The surface this binder covers is a mostly hydrophobic patch of leucine, alanine, isoleucine and proline, with arginine and aspartate at its rim. It lies largely on helices near the start of the target chain, joined by a phenylalanine from the far end. The target is a transglycosylase SLT domain-containing protein from Rhodospirillales, and the binder is a helical minibinder of 76 residues.

Target sequence: MPAPLLACVLAAAIRYDIPPRVFPTIWEVERGANGVVHRNADGSSDLGLMQINTRWVSVISKITHMPAVQTAARLVSDGCFNVAASAVVLRTYLDETHGDLMQAIGDYHSHTHGLNEDYQKKILEQARRLFPTPPAQ

Starting binder: MRFKTLDELIDRIEEAFRGAKTERELLAVARRFRDSILSDPSARLSPRARRIFKKRLDEALEFLRFFFRDFGDDDD

Backbone model:
């Protein structure tokens, strides 16, 4: 990740109390990028860098006091805005799972499937690659 | 829940991080805020807010060291 994007990751991690390494790890698995939109079978889309599902647009719109169309456009094109939004999504799932990080990460991905053991395995592999002296899981 | 002082500190940290242009500058920002919180009781933070920010800034420093593979010259 370039330094300006890492700055956004650190800010989001601090604001939402998320381990910062979660963000580059999810990013490597999702293969998102600015301008990328992935259409899902259910009619929703995954937007931008962290592949945020369009179901979250109304929540992010309310938090940022921006119209929904502008919010979606920024999610597609603005990596730092997208990272901040992904932190909101992750915090929501962390609260719902009572702090179970791997379950929350699975739920982040599960916009079209439930718990995804293959996704969690990919996350652990990328975390090990990105952070070669890992802490406990 | 959220403290006004906590929110203000988060805003200042975010501004400082976004102003950093290099990985070394990110490390310097994280160290500066950690040291300010640890060394200055007049920072107008409750003991609880100090513990929260110390923890989060220590995690940020650990993240940067792992991500950058420890640039080698600082004591932790």
């Amino acid at each position: 990740m370039p330094a300006p994007l890492l700055a956004c990751v650190l800010a989001a991690a601090i604001r939402y109390d998320i381990p910062p390494r979660v963000f580059p790890t999810i990013w490597e698995v999702e293969r998102g990028a600015n301008g990328v939109v992935h259409r899902n079978a259910d009619g929703s889309s995954d937007l931008g860098l962290m592949q945020i599902n369009t179901r979250w647009v109304s929540v992010i719109s309310k938090i940022t006091h921006m119209p929904a169309v502008q919010t979606a456009a920024r999610l597609v094109s603005d990596g730092c805005f997208n990272v901040a939004a992904s932190a909101v999504v992750l915090r929501t799932y962390l609260d719902e799972t009572h702090g179970d990080l791997m379950q929350a990460i699975g739920d982040y991905h599960s916009h079209t499937h439930g718990l995804n053991e293959d996704y969690q395995k990919k996350i652990l592999e990328q975390a090990r690659r990105l952070f070669p002296t890992p802490p406990a899981q | 829940m959220r403290f006004k002082t906590l929110d203000e500190l988060i805003d200042r940290i975010e501004e400082a991080f976004r102003g950093a242009k290099t990985e070394r500058e990110l490390l310097a920002v994280a160290r500066r805020f950690r040291d300010s919180i640890l060394s200055d009781p007049s920072a107008r933070l409750s003991p609880r807010a100090r513990r929260i920010f110390k923890k989060r800034l220590d995690e940020a420093l650990e993240f940067l060291r792992f991500f950058f593979r420890d640039f080698g010259d600082d004591d932790d």

All structures and binding outcomes here come from computation, not measurement.

At the start, the binder's first helix lies against target Ala7, Leu10, Ala11, Ile14 and Arg15. Its second meets target Ala3, Leu6 and Ala7, and its third runs from target Asp17 across Pro20 to Phe131. Each design makes one or two substitutions in the running best, initially the starting binder. Residues belong to the binder unless marked as the target's.

## Design 1: positions 22 and 68

Problem: Does the Thr22→Gln/Phe68→Met variant hold on to the target more tightly?

Solution: Seemingly not; its predicted grip loosens sharply. Both are loop residues, with Thr22 grazing target Ala3 and Phe68 resting on target Leu6. The variant has no reliable placement on the target, and either substitution could be responsible.

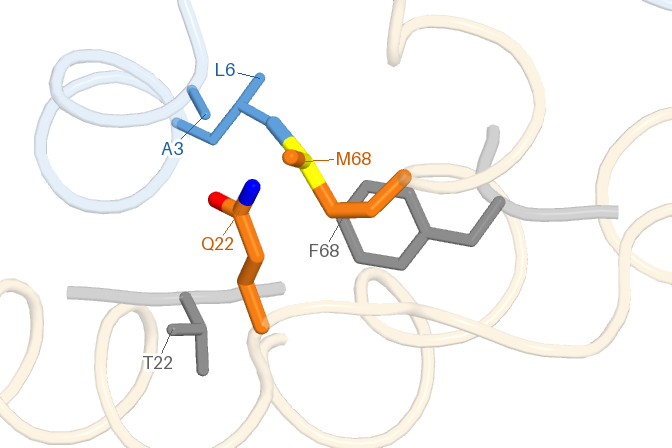
Phe68→Met and Thr22→Gln near target Ala3 and Leu6, with old side chains in gray, new ones in orange and target residues in blue. Only one of the repeated predictions is pictured each time, with dashes for its possible hydrogen bonds; a bond that most other predictions lack is treated as absent in the text.

## Design 2: positions 14 and 17

Problem: What is the net effect on binding of Glu14→Phe/Phe17→Tyr?

Solution: A large predicted loss. In the first helix, Glu14 touches target Ala11 and forms a salt bridge with target Arg15, while Phe17 covers target Ala7, Leu10 and Ile14. No convincing complex emerges, perhaps because the charge pair is gone, or because a hydroxyl now meets a nonpolar surface.

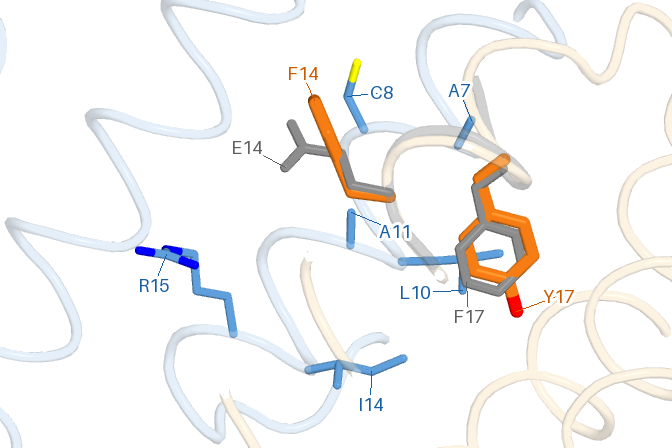
Phe17→Tyr and Glu14→Phe beside target Ala7, Leu10, Ala11, Ile14 and Arg15.

## Design 3: positions 64 and 67

Problem: Could you say whether Leu64→Tyr/Phe67→Tyr is favourable for binding?

Solution: No, it is predicted to be unfavourable. In the third helix, Leu64 contacts target Leu10, and Phe67 contacts target Met1, Leu6 and Pro24. Both tyrosines add bulk and a hydroxyl that may be hard to accommodate, though the variant's position is too uncertain to tell.

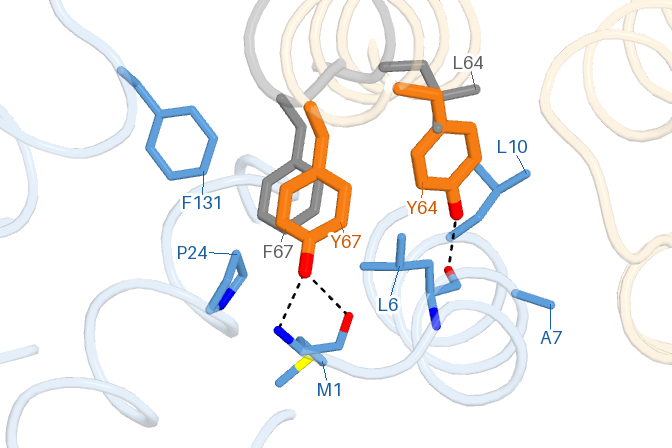
Phe67→Tyr and Leu64→Tyr with target Met1, Leu6, Leu10 and Pro24.

## Design 4: positions 2 and 63

Problem: Where does Arg2→Ala/Phe63→Tyr belong: stronger binder, weaker binder or no change?

Solution: A much weaker binder, as modelled. Arg2, in a loop, has no lasting target contact, whereas Phe63 reaches from the third helix in among target Leu6, Val9, Leu10, Pro20, Arg21, Pro24 and Phe131. The variant finds no clear docking position. Burying a hydroxyl is the likelier cause, but the pair cannot establish that.

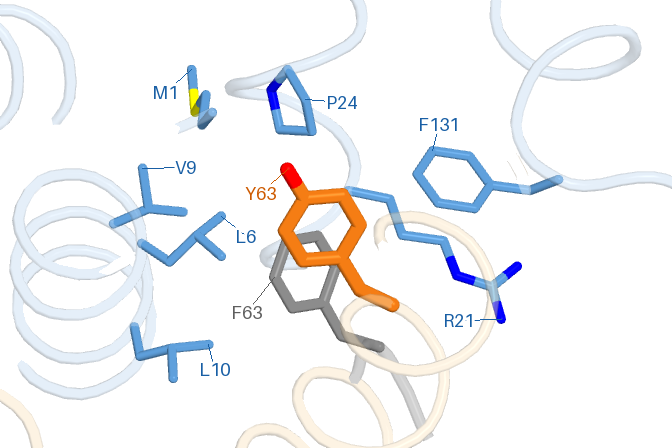
Phe63→Tyr among target Leu6, Val9, Leu10, Arg21, Pro24 and Phe131.

## Design 5: positions 10 and 56

Problem: Does Ile10→Met/Arg56→Tyr tighten the binder's hold?

Solution: Seemingly not; the computed hold is far looser. Ile10, in the first helix, leans on target Arg15. Arg56, in the third, hydrogen-bonds to the backbone of target Ile14 and forms a salt bridge with target Asp17. Tyrosine cannot supply that charge, which may help explain why no dependable complex appears.

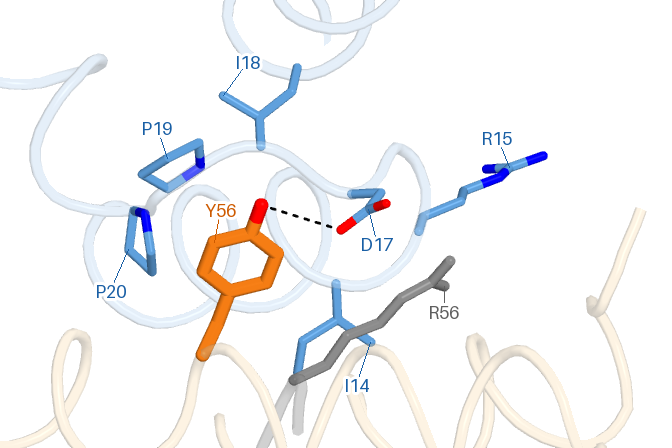
Arg56→Tyr near target Ile14, Arg15 and Asp17.

## Design 6: position 64

Problem: What is the net effect when the running best takes Leu64→Phe?

Solution: A net loss in predicted binding. Leu64 sits against target Leu10, and the phenylalanine variant cannot be placed with confidence. Together with the earlier tyrosine, this suggests that an aromatic ring fits poorly here, even without a hydroxyl.

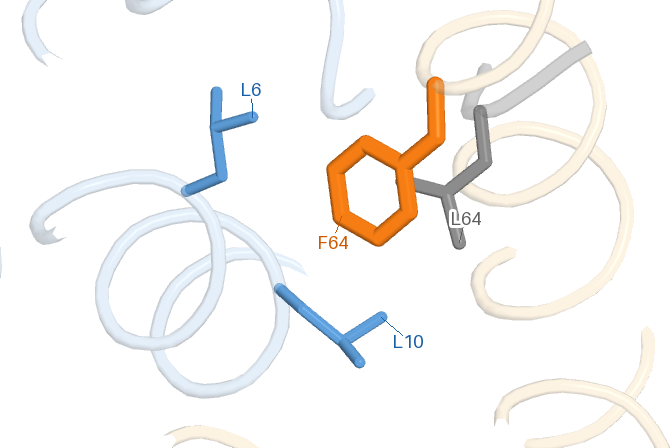
Leu64→Phe beside target Leu6 and Leu10.

## Design 7: positions 57 and 69

Problem: Is Leu57→Val/Arg69→Tyr a favourable change?

Solution: No, it is computed to be highly unfavourable. Leu57 in the third helix only brushes target Ile14, as loop residue Arg69 does target Pro132. Such light contacts do not explain why the variant lacks a credible binding position.

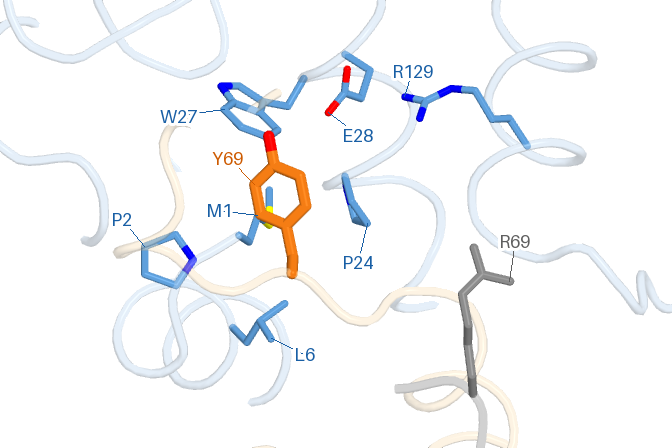
Arg69→Tyr, overlaid on the earlier design's pose, with target Met1, Pro24, Trp27, Glu28 and Arg129.

## Design 8: position 63

Problem: Which bin takes Phe63→Asn: stronger, weaker or unchanged?

Solution: Far weaker, by prediction. Asparagine is small and polar, so it probably cannot replace the ring's packing in the hollow lined by target Leu6, Leu10, Pro20 and Phe131. The modelled binder no longer settles on the target.

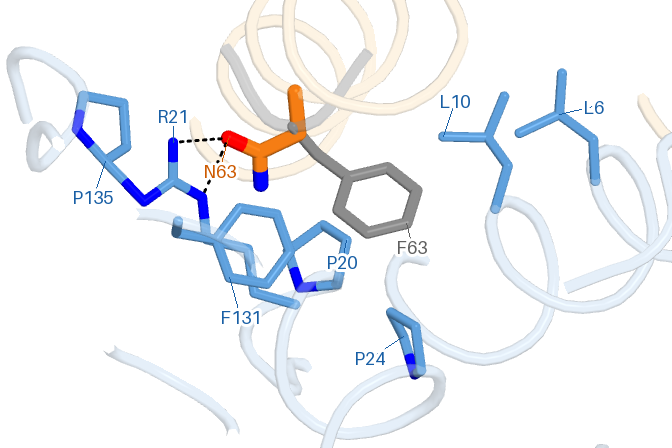
Phe63→Asn among target Leu6, Leu10, Pro20, Pro24 and Phe131.

## Design 9: position 11

Problem: Does the Asp11→Gln variant grip more tightly?

Solution: Seemingly not; its expected grip slackens greatly. Asp11, in the first helix, forms a salt bridge with target Arg15, and with glutamine the whole arrangement becomes uncertain. Glutamine can hydrogen-bond but is neutral, so the negative charge probably matters.

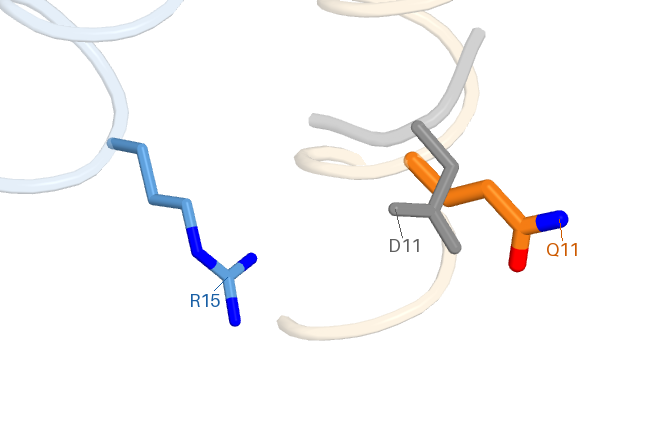
Asp11→Gln beside target Arg15.

## Design 10: position 59

Problem: What does Glu59→Gln do to binding overall?

Solution: It brings a large predicted gain and becomes the running best. Glu59, in the third helix, hardly reaches target Pro20, but Gln59 lies against it. Elsewhere, Glu23 gains contact with target Ala3, Leu26 with target Leu10, and Phe66 with target Pro132. A neutral amide is plausibly easier to press against proline than a carboxylate, which holds its water tightly.

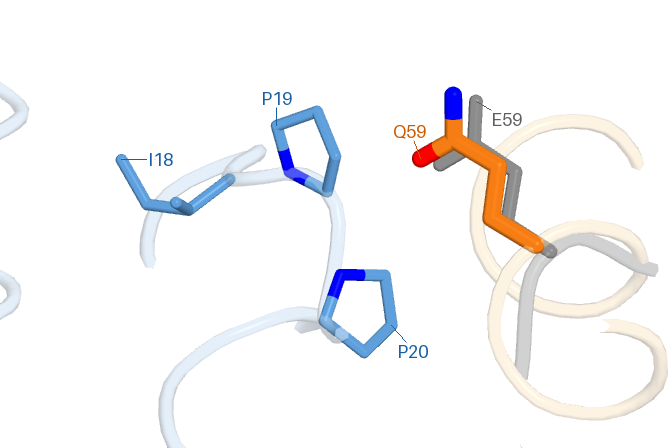
Glu59→Gln near target Ile18, Pro19 and Pro20.

## Design 11: positions 14 and 67

Problem: Would you call Glu14→Phe/Phe67→Gln favourable?

Solution: No, the prediction is strongly unfavourable. In the running best, Glu14 pairs with target Arg15, and Phe67 meets target Leu6, Pro24 and Phe131. The variant yields no trustworthy complex. Both designs containing Glu14→Phe fare badly, which casts suspicion on it without isolating it.

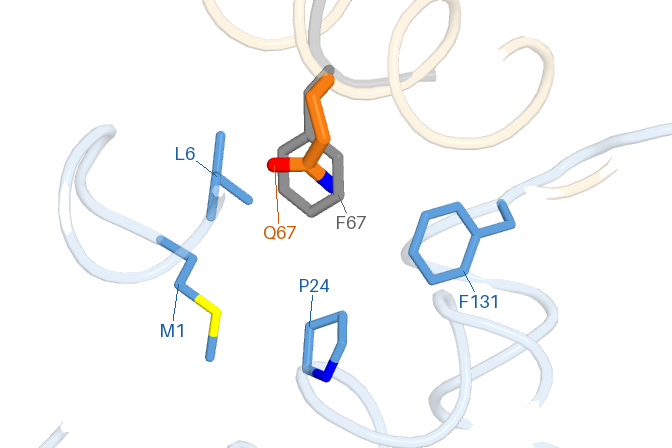
Phe67→Gln with target Met1, Leu6, Pro24 and Phe131.

## Design 12: position 66

Problem: Sort Phe66→Lys: stronger binder, weaker binder or no change?

Solution: A much weaker predicted binder. Phe66, in the third helix, lies against target Phe131 and Pro132, while the lysine variant has no well-defined placement. A flexible, charged chain is probably a poor replacement for the ring's broad nonpolar face.

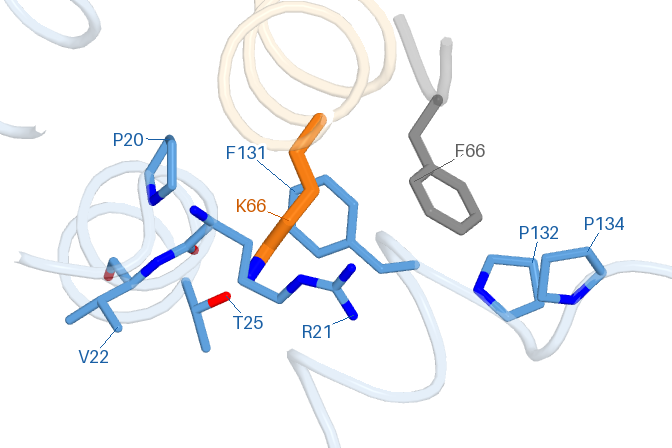
Phe66→Lys, overlaid on the earlier design's pose, near target Arg21, Phe131 and Pro132.

## Design 13: position 56

Problem: Does Arg56→Gln give a firmer hold?

Solution: Seemingly not; the modelled hold weakens greatly. Gln56 only skims target Ile14 and Asp17, losing arginine's backbone hydrogen bond and salt bridge, and Ile13 also loses contact with target Ile14. Arginine's reach and positive charge both appear useful here.

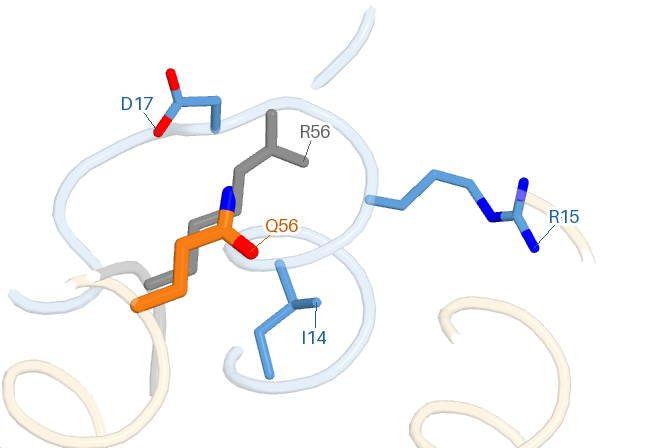
Arg56→Gln beside target Ile14, Arg15 and Asp17.

## Design 14: positions 10 and 65

Problem: What is the net effect of Ile10→Gly/Arg65→Glu?

Solution: A net loss in computed binding. Ile10 rests on target Ile14 and Arg15, whereas glycine scarcely reaches the latter. Glu23 also loses target Ala3, and Phe66 loses target Pro132. Position 65, in the third helix, has no consistent contact either way, so glycine's missing side chain and poor helix-forming tendency are the likelier causes.

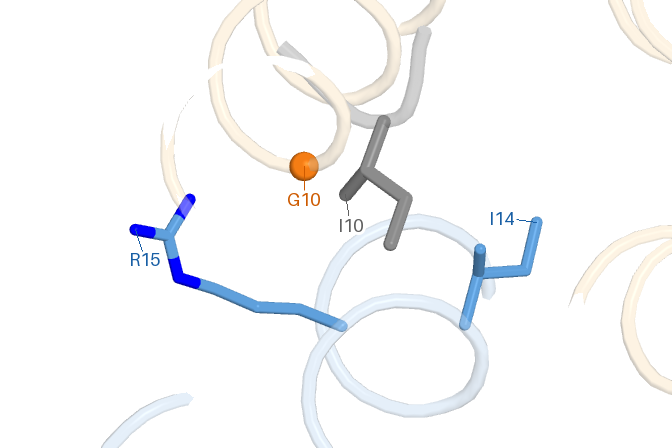
Ile10→Gly next to target Ile14 and Arg15.

## Design 15: position 26

Problem: Is Leu26→Gln favourable for binding the target?

Solution: No, it is expected to be very unfavourable. Leu26 extends from the second helix onto target Leu6, Ala7 and Leu10. None of those side chains can hydrogen-bond to an amide, which may be why the variant fails to dock convincingly.

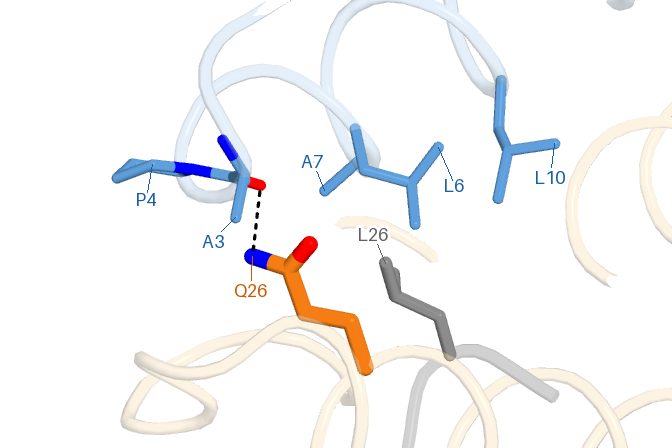
Leu26→Gln facing target Ala3, Leu6, Ala7 and Leu10.

## Design 16: positions 17 and 67

Problem: Does Phe17→Leu/Phe67→His count as stronger, weaker or unchanged?

Solution: Stronger, by prediction, and both substitutions enter the running best. Leu17 keeps target Leu10 and trades target Ile14 for Ala11. His67 keeps target Leu6 but gives up target Pro24 and Phe131. Glu23 also loses target Ala3, and Leu26 loses target Leu10. These contacts do not explain the gain, and neither substitution can take sole credit.

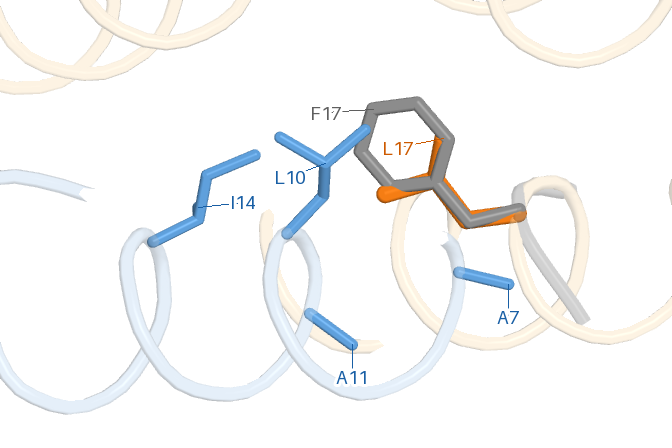
Phe17→Leu with target Ala7, Leu10, Ala11 and Ile14.

## Design 17: position 53

Problem: Does the Phe53→Lys variant cling more tightly?

Solution: Seemingly not; its predicted grip is far looser. Phe53, in the third helix, makes only glancing contact with target Ile14, yet the variant has no reliable bound position. The interface offers little explanation, though the ring may support the binder's own fold.

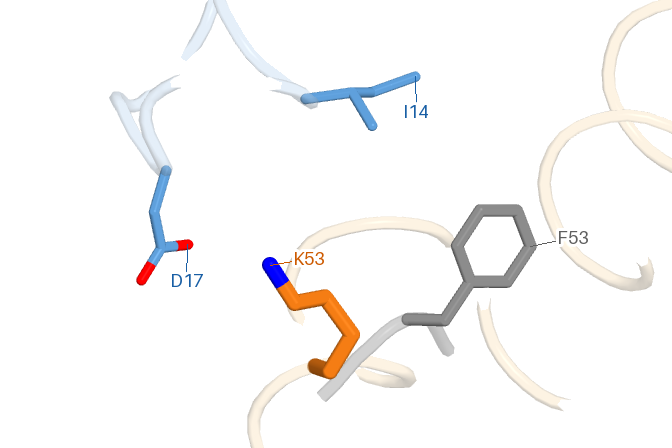
Phe53→Lys near target Ile14 and Asp17.

## Design 18: position 13

Problem: On balance, how does Ile13→Met affect binding?

Solution: It causes a large modelled loss. Both side chains reach from the first helix to target Ile14, so the contacts leave this unexplained. The stiffer, branched isoleucine may simply fit better.

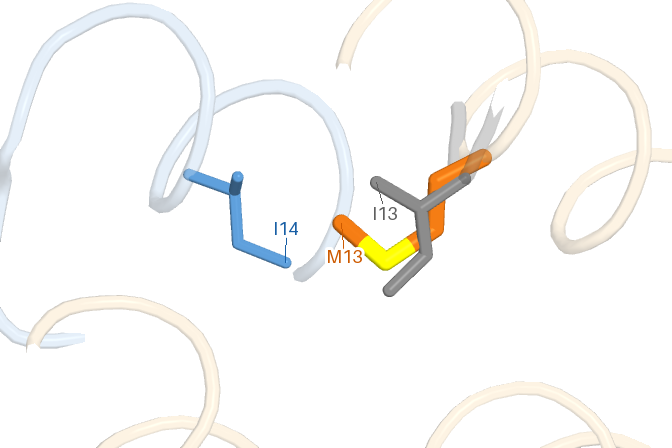
Ile13→Met beside target Ile14.

## Design 19: positions 23 and 63

Problem: Could you say whether Glu23→Tyr/Phe63→Leu is a favourable change?

Solution: Yes, it is predicted to be favourable, and it becomes the running best. In the second helix, Glu23 touches target Leu6; Tyr23 keeps that contact, adds target Ala3 and hydrogen-bonds to the backbone of target Met1. Leu63 retains target Leu6, Leu10, Pro20 and Phe131 while releasing target Arg21 and Pro24. Glu62 now reaches target Arg21, and Leu26 reaches target Ala3. Tyrosine may extend the interface while leucine keeps its centre nonpolar, but the gain belongs to the pair.

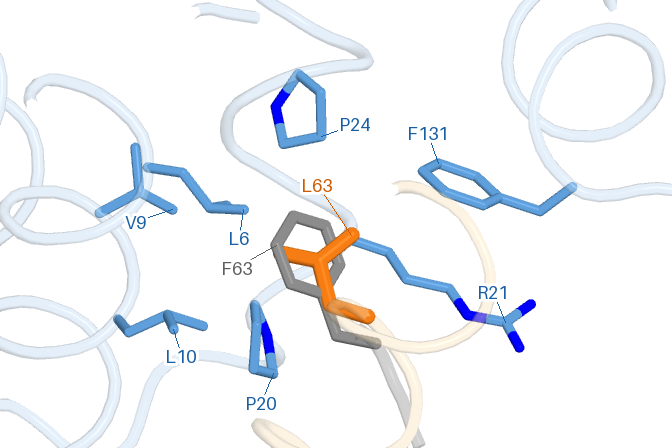
Phe63→Leu among target Leu6, Leu10, Pro20, Arg21, Pro24 and Phe131.

## What this target wants

The best design overall is design 19, which carries Phe17→Leu/Glu23→Tyr/Glu59→Gln/Phe63→Leu/Phe67→His. It is predicted to bind far better than the start, with a confidently modelled interface.

Final binder: MRFKTLDELIDRIEEALRGAKTYRELLAVARRFRDSILSDPSARLSPRARRIFKKRLDQALELLRFHFRDFGDDDD

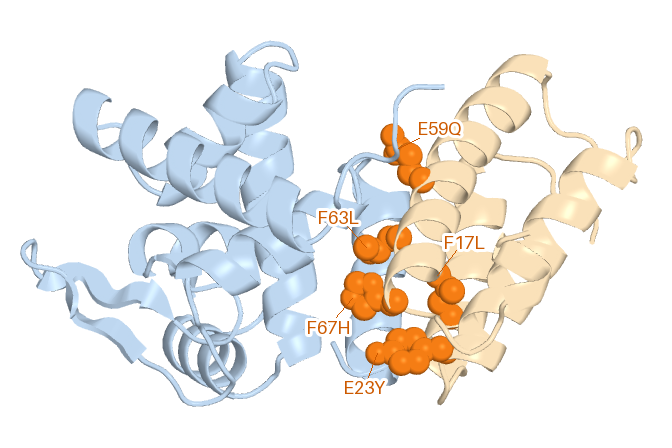
The whole final complex, with the target in pale blue, the binder in pale orange and side chains that differ from the start as orange spheres.

The predictions favour a nonpolar centre, with leucines at binder positions 17, 26, 63 and 64 covering the patch around target Leu6 and Leu10. Beside these, Ile10 and Ile13 meet target Ile14, and Phe66 meets target Phe131. Bigger is not always better: leucine serves at 17 and 63, although each arrives in a pair, and it beats phenylalanine at 64.

At the rim, they favour complementary charges: Asp11 and Glu14 for target Arg15, and Arg56 for target Asp17. The final model adds a salt bridge from Glu62 to target Arg21. Next to target Pro20, neutral Gln59 is the one gain traced to a single substitution. Tyr23 and His67 appear to suit the edge near target Leu6, though neither is tested alone.

The predictions argue against polar or charged replacements at 26, 63 and 66, aromatic rings at 64, and removing the charge at 11 or 56. They also favour keeping Ile13 and Phe53, which matter more than their modest target contacts suggest.